Designing a minibinder against a Chloroflexota NUDIX domain-containing protein

This site mixes bulky tryptophans with loops rich in small and polar residues. A binder has to cover the aromatic surfaces while giving the polar groups beside them suitable partners, since burying such a group without a hydrogen bond costs energy.

The target is a NUDIX domain-containing protein from Chloroflexota: MTDKNQVASSVWPPKMVVCVGTVVLKEGRALLIRQAEGHSLEGQWSVPWGIVDPDEAPETAAVRETQEESGVTAKVEGLLGYQNLQTPGWIGIAFLCRHVDGVPIPDGYETDAAAYFSLAEMDALSEPIEPWCDWLVRRALNGEHQVIFPEPDNPYQPQMAFL

The starting design is an 83-residue helical minibinder: GLKELYELIELLQRETKFMVKKAGDKEAIKFAKEVLEEADKYIDSLETPEEYYVLINKLQDAKVELAKHDPMIIFSLPELNNQ

Predicted structure:
């Protein structure tokens, strides 16, 4: 039997994971990355996506993951929403972003391609797009999404609120 | 109840096994396999909620470690959740 105090401090409550994904828009196109060989979605296109680090805000992680995976500097414009992931205790937060700087370049480790695609260019891809990412991006490019913009006057500044 | 905790361990075992098949990081795979072996060994001998939570958190740790290097791995789980 593990020490009761150790058990209480290490196991309750169960761990939760927050992931982030970005829909980065530039001139009617959305940023997609392709997973490199040796990864779970090898050869498939997705949005930039990753796990929020300890002590990191979700919107900060969104910008960081986008930069790391694609070389693109993006700015968060607002919250698209969250998705309950298929693993208990995990959620994905989706942000709408705009392109600020950089040319899409894959990181050469997790990603082997990065580029902006219009709807027509997405339709023309020979490789699959991960279905949730495909759905999310098409909603944004078609203007079928909602956005919650950040609220700068919240009482917990400098922490951001999307309300 | 204990029945729901047992079922959660079984779900986490199945998910972790599936993630191990998809993972690319050797150290994360090794860690996850050790946790899976421990869970297999003890799951039918657990008696208290605290004992169940120990295995639940270890399986969660294994899943986090597998996902750190391949966060999109979570999207590969729809086959398990659709059963």
């Amino acid at each position: 039997m593990t020490d009761k105090n150790q058990v209480a401090s290490s196991v309750w409550p169960p761990k939760m994971v927050v992931c982030v994904g970005t829909v980065v828009l530039k001139e009617g196109r959305a940023l997609l990355i392709r997973q490199a060989e040796g990864h779970s979605l090898e050869g498939q296109w997705s949005v930039p996506w990753g796990i929020v680090d300890p002590d990191e805000a979700p919107e900060t992680a969104a910008v960081r993951e986008t930069q790391e995976e694609s070389g693109v500097t993006a700015k968060v414009e607002g919250l698209l929403g969250y998705q309950n992931l298929q693993t208990p205790g995990w959620i994905g937060i989706a942000f709408l972003c705009r392109h600020v700087d950089g040319v899409p370049i894959p990181d050469g480790y997790e990603t082997d391609a990065a580029a902006y695609f219009s709807l027509a260019e997405m339709d023309a891809l020979s490789e699959p797009i991960e279905p949730w990412c495909d759905w999310l991006v098409r909603r944004a490019l078609n203007g079928e999404h909602q956005v919650i913009f950040p609220e700068p006057d919240n009482p917990y500044q400098p922490q951001m609120a999307f309300l | 109840g204990l029945k729901e905790l047992y079922e959660l361990i079984e779900l986490l075992q199945r998910e972790t096994k599936f993630m191990v098949k998809k993972a690319g990081d050797k150290e994360a795979i090794k860690f996850a396999k050790e946790v899976l072996e421990e869970a297999d060994k003890y799951i039918d001998s657990l008696e208290t909620p605290e004992e169940y939570y120990v295995l639940i958190n270890k399986l969660q740790d294994a899943k986090v470690e597998l996902a750190k290097h391949d966060p999109m791995i979570i999207f590969s789980l729809p086959e398990l959740n659709n059963q």

All structures and binding effects here are computed, not measured, and may be mistaken.

At the start, the binder's third helix lies against target V11, W12, K15, T87 and W90. Binder D70, in the following loop, meets target H39 and S40, and the fourth helix covers the area around target W49. Each mutant is compared with the current lead, initially the starting design.

1. K63S+F75P is predicted to bind more weakly. In the lead, binder K63 rests against target T87 and W90, while binder F75 touches target W49, E130 and W132. The mutant cannot be placed reliably, so its contacts are unknown. Serine lacks lysine's reach, and proline both removes an aromatic ring and tends to disrupt a helix, so either could be responsible.

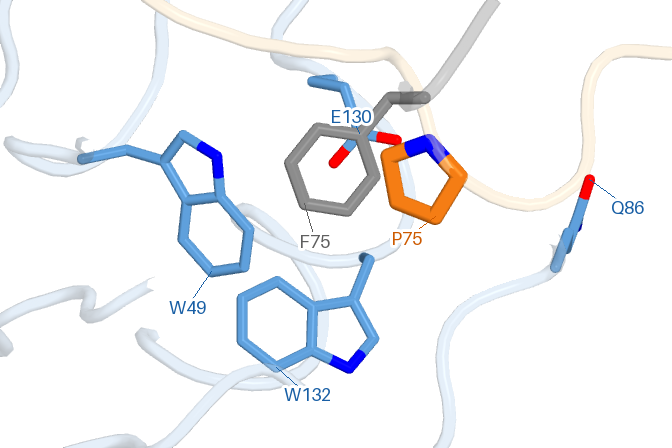
F75P, overlaid on the earlier design's pose, near target W49, E130 and W132, with the old side chain gray, the new one orange and target residues blue. In every panel, a dashed line is a polar contact in that particular model; a bond that most other predictions lack is treated as absent in the text.

2. E50F+N57S+F75Y is predicted to bind much more weakly, and its position on the target is uncertain. Binder E50 has no lasting contact in the lead, and N57 only grazes target S10, V11, W12 and K15. Tyrosine keeps the ring of binder F75 but adds a hydroxyl, which may be hard to accommodate by the target's tryptophans. The accompanying substitutions leave that explanation open.

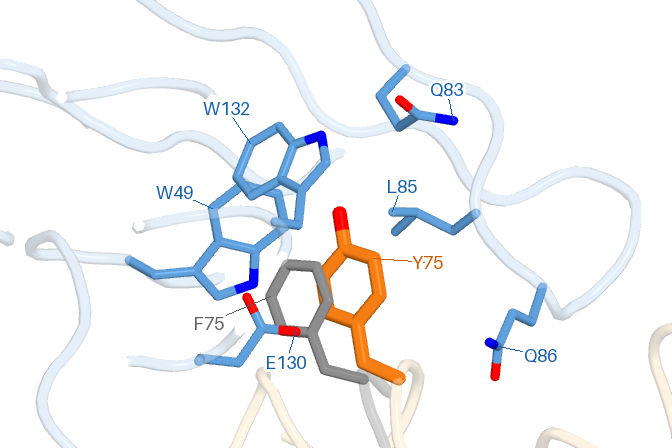
F75Y beside target W49, L85, E130 and W132.

3. With D70E+P71K+P78Y, predicted binding is far weaker. Binder D70 normally hydrogen-bonds to target S40, including its backbone, and binder P71 sits against target G50 while its backbone bonds to target W49. Binder P78 has no regular partner. No dependable binding mode emerges, but a longer acid could overshoot S40, and a flexible, charged lysine seems a poor replacement for a compact ring.

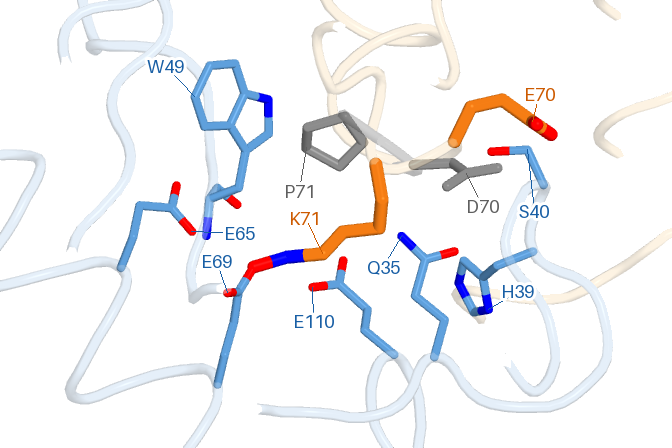
D70E and P71K among target Q35, H39, S40 and W49.

4. E51R+Y53F+D70F is also predicted to bind much more weakly, with no trustworthy placement. Binder E51 is outside the lead's interface, and phenylalanine preserves the ring that binder Y53 lays against target V11 and W12. D70F is the likeliest suspect, because a phenyl side chain cannot hydrogen-bond to target S40, though it is not tested alone.

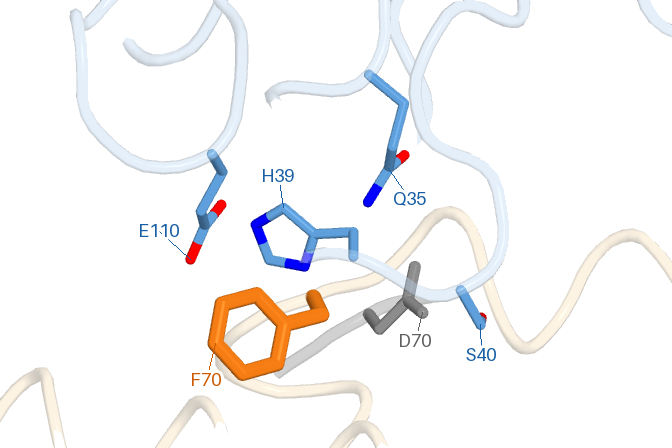
D70F near target Q35, H39, S40 and E110.

5. The mutant D70N+N81H is predicted to bind more weakly than the lead. Its geometry is unresolved, so the fate of the hydrogen bonds from binder D70 to target S40 and from binder N81 to target Q86 is unknown. Asparagine is about the size of aspartate, but it loses the charge and trades an acceptor oxygen for a donor group. That could matter next to S40, as could the larger histidine next to Q86.

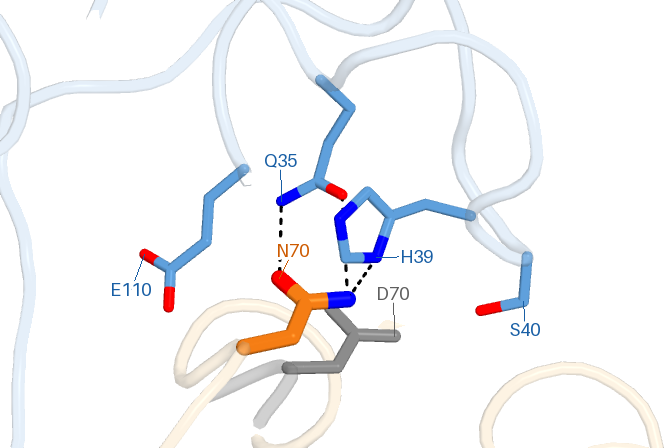
D70N with target H39 and S40 and neighboring Q35 and E110.

6. Much weaker binding is predicted for E15S+A67E+P71F, which finds no clear position on the target. In the lead, binder E15 brushes target Q86, T87 and P88, and binder A67 rests on target W90. Glutamate at 67 would push a larger, charged group toward that tryptophan. Phenylalanine at 71 may likewise need more room than proline has against target G50.

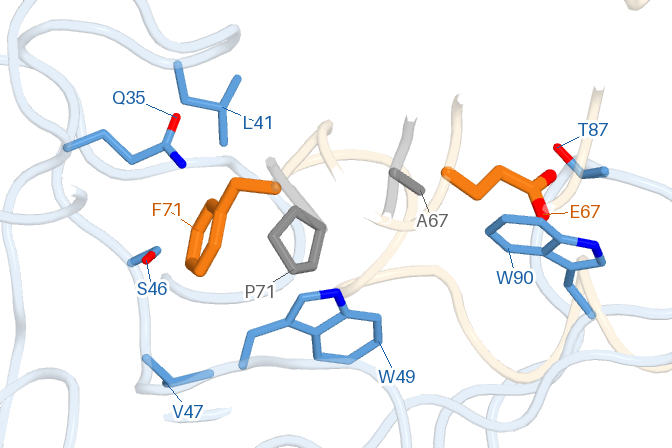
P71F and A67E, overlaid on the earlier design's pose, near target L41, W49, T87 and W90.

7. K22E+Q60N is predicted to bind far more weakly. Both binder residues make only glancing contact in the lead, K22 with target H39 and S40, and Q60 with target K15. One substitution reverses a charge and the other shortens an amide side chain. With no credible model of the new complex, these faint contacts do not explain so large a loss.

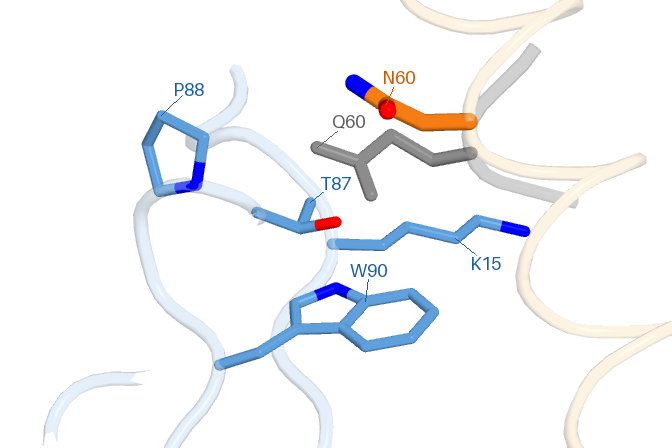
Q60N near target K15, T87, P88 and W90.

8. For D70R+F75S, the prediction is again much weaker binding, without a settled orientation. Arginine puts a long, positive side chain where the binder's short acid meets target H39 and S40. Serine gives up the ring that spans target W49 and W132. Either change could plausibly undermine the interface.

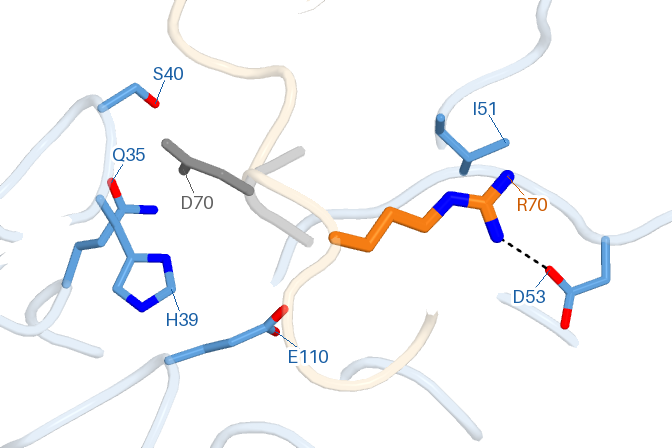
D70R beside target H39, S40, D53 and E110.

9. D25N+N81H is predicted to bind much more tightly and becomes the current lead. The substituted residues' own contacts do not explain why: binder position 25 has no steady partner before or after, and H81 loses the hold that N81 had on target Q86. The gains lie elsewhere. Binder L8 meets target P88, binder E15 hydrogen-bonds to target T87, and binder Y53 exchanges target V11 for P14. N81H also appears in mutant 5, which casts suspicion on D70N there, although D25N may be what helps here.

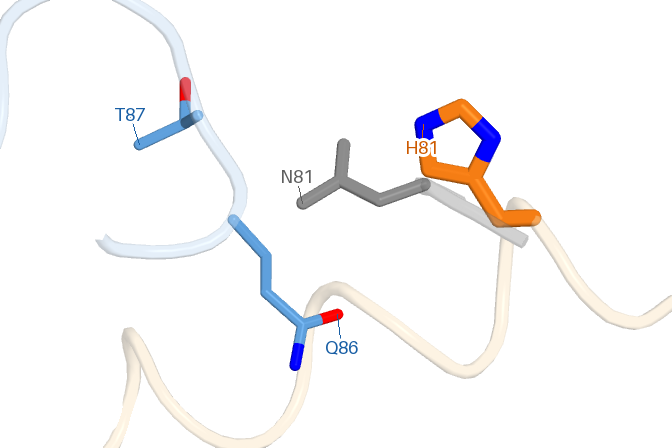
N81H next to target Q86 and T87.

10. D70Q+F75N+P78W is predicted to bind far more weakly than this new lead. Binder Q70 still touches target H39 but loses the hydrogen bonds to S40, and binder N75 keeps none of phenylalanine's regular contacts. Binder W78 reaches target P131. The whole binder shifts, finding some new contacts but giving up those of its L8 and L11 with target P88 and of its E15 with target T87. The additions apparently cannot make up for the losses.

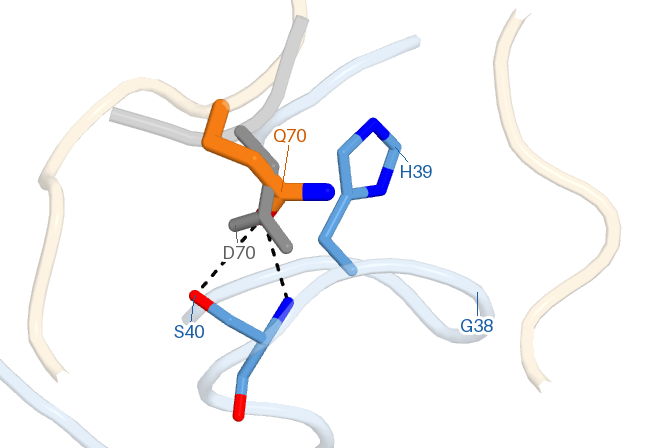
D70Q beside target G38, H39 and S40.

11. D61E+F75L, though chemically conservative, is predicted to bind much more weakly. Binder D61 forms a salt bridge with target K15, and the longer E61 does not, suggesting that reach matters as well as charge. Binder L75 still touches target W49 and W132 but no longer E130. Binder N57 also loses its side-on contact with target K15, and binder Q60 its hydrogen bonds to target P88 and W90. The loss cannot be assigned to one substitution.

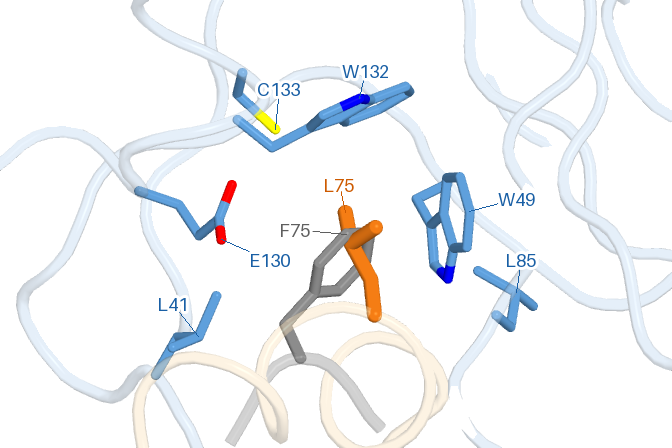
F75L among target W49, L85, E130 and W132.

12. Tighter binding is predicted for K30A+I43K+P78T, which takes over as the current lead while retaining D25N+N81H. Binder positions 30 and 43 make no lasting target contact in either form. Binder T78, unlike the proline it replaces, hydrogen-bonds to target Q86. Binder H81 now lies against Q86 and bonds to its backbone, while binder K22 leaves target S40. Threonine offers a small hydroxyl-bearing side chain and may let the helix settle differently, making it a plausible but unproven source of the gain.

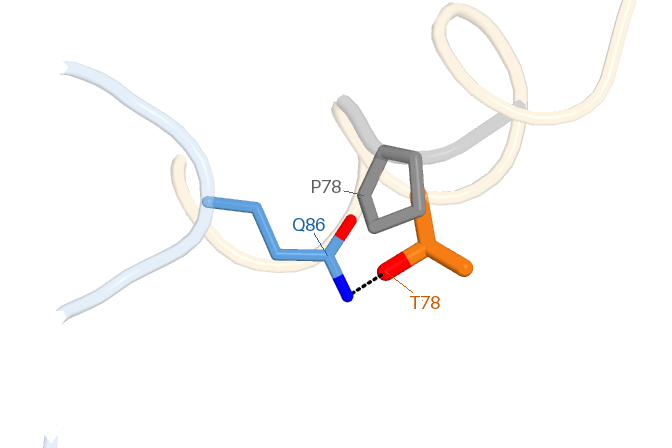
P78T next to target Q86.

13. E15D+E37A is predicted to bind much more weakly. Binder E15 touches and hydrogen-bonds to target T87, whereas D15, one carbon shorter, has no steady partner. Position 37 stays outside the interface. Binder K63 also loses its bond to T87, binder P71 leaves target G50, and binder L11 slides from target P88 to T87. A new salt bridge between binder K22 and target E42 evidently does not compensate. Insufficient reach at 15 is the simplest reading, though E37A could affect the binder's fold.

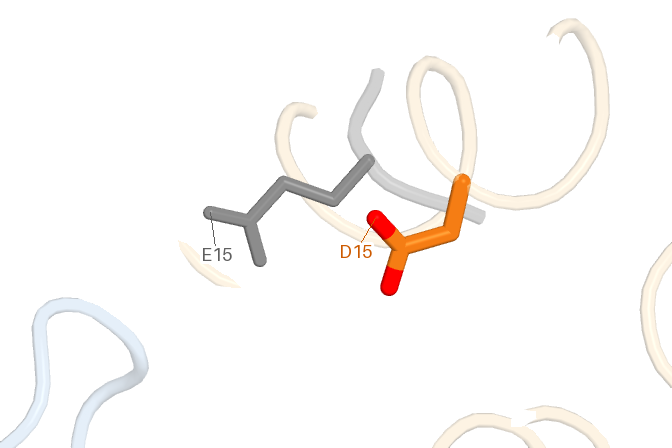
E15D, with the old binder overlaid on the new pose and no target residue close enough to draw.

14. K3E+E15D+E37A is likewise predicted to bind far more weakly than the lead. Binder position 3 has no regular target contact, and D15 again fails to hold target T87. Binder E4 and E7 meet target P88 as L11 moves off it, while binder P71 and M72 lose target G50 and S46, respectively. Adding K3E therefore does not rescue the previous pair.

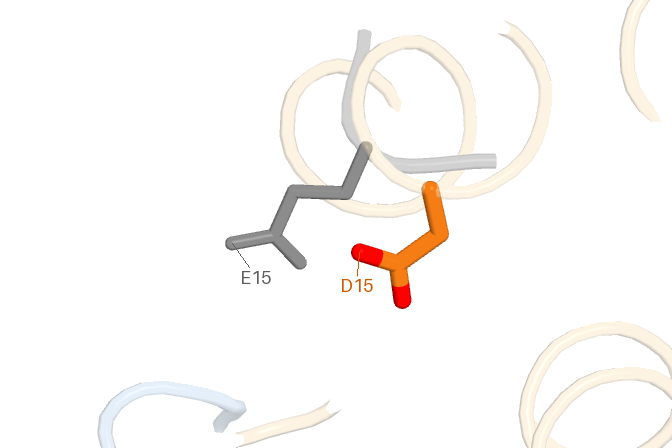
E15D in the triple mutant, with the old binder overlaid on the new pose and no target residue within drawing range.

15. M72V+I73Y is predicted to bind much more weakly. Binder M72 extends among target Q35, L41, S46, W49 and E130, but the short, branched valine retains only L41 and W49. Binder Y73 still touches target S40, yet the backbone hydrogen bond made by I73 disappears. Binder I74 gains target L85 and binder V54 loses target V11. Poorer filling at 72 and a disturbed backbone at 73 may both contribute.

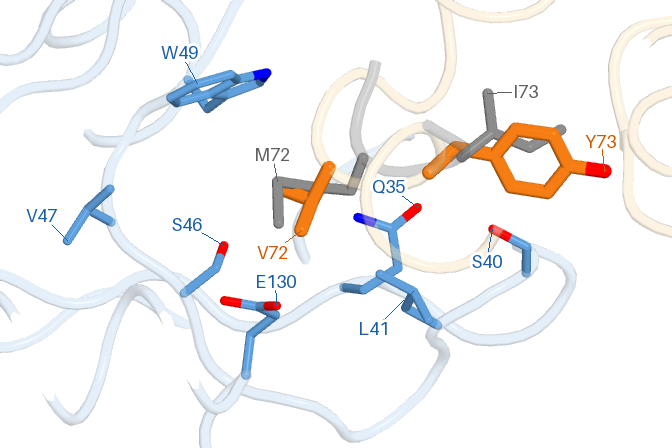
M72V and I73Y near target Q35, S40, L41, S46, W49 and E130.

16. With E50M+A67L, much weaker binding is predicted. Both residues actually gain contact: binder M50 settles against target V11, which E50 only skims, and binder L67 adds target V17 and I51 to alanine's partner, W90. However, binder L8 and L11 lose target P88, and binder E15 loses its bond to target T87. The larger side chains may nudge the binder out of register, so local gains can come at a cost elsewhere.

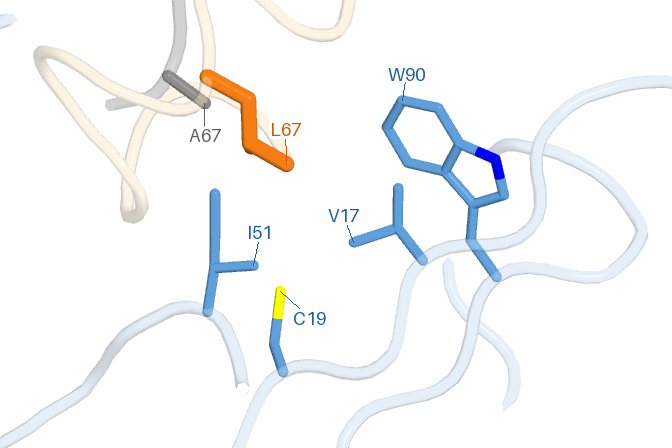
A67L among target V17, C19, I51 and W90.

17. N57G+D61E+P71L is predicted to bind far more weakly, and no reliable complex results. In the lead, binder N57 hydrogen-bonds to the backbone of target V11 and K15. Glycine removes that side chain and tends to destabilize a helix. D61E repeats the lengthening that accompanies loss of the target K15 salt bridge in mutant 11, and leucine may crowd the spot that binder P71 occupies against target G50.

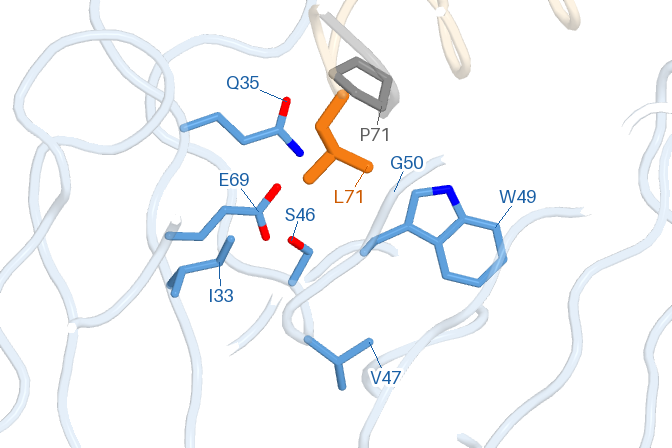
P71L near target Q35, S46, W49 and G50.

The best design overall is mutant 12, carrying D25N+K30A+I43K+P78T+N81H. It is predicted to bind much more tightly than the starting design, and its interface is modelled with confidence.

Final sequence: GLKELYELIELLQRETKFMVKKAGNKEAIAFAKEVLEEADKYKDSLETPEEYYVLINKLQDAKVELAKHDPMIIFSLTELHNQ

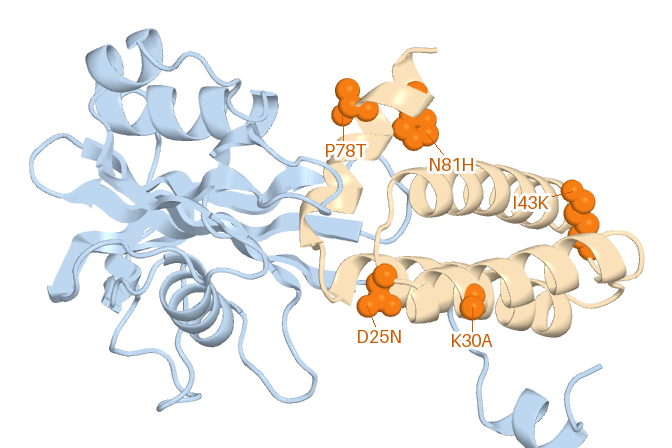
The whole final complex, with the target pale blue, the binder pale orange and side chains that differ from the start shown as orange spheres.

The predictions favor a binder that keeps a closely fitted core from position 70 to 75. That means a short acid, D70, bonding to target S40, a compact P71 against target G50, and a long, flexible M72 by target L41 and W49. Binder I73 adds a backbone bond to target S40, and F75 supplies a plain aromatic ring between target W49 and W132. Beside this core, binder V64, a small A67 and I74 cover target W90.

Around the edges, the predictions favor polar side chains of the appropriate length: binder D61 for target K15, N57 for the nearby target backbone, Q60 for target P88 and W90, E15 and K63 for target T87, and T78 and H81 for target Q86. Binder L8 and L11 provide nonpolar cover for target P88, as Y53 does for target W12 and P14.

The changes to avoid are replacing binder D70, P71 or F75, enlarging A67, shortening E15 or M72, lengthening D61, and putting a bulky aromatic at 78. Every mutant has several substitutions, so these preferences are inferred from patterns, with the most repeated support at positions 70, 71 and 75.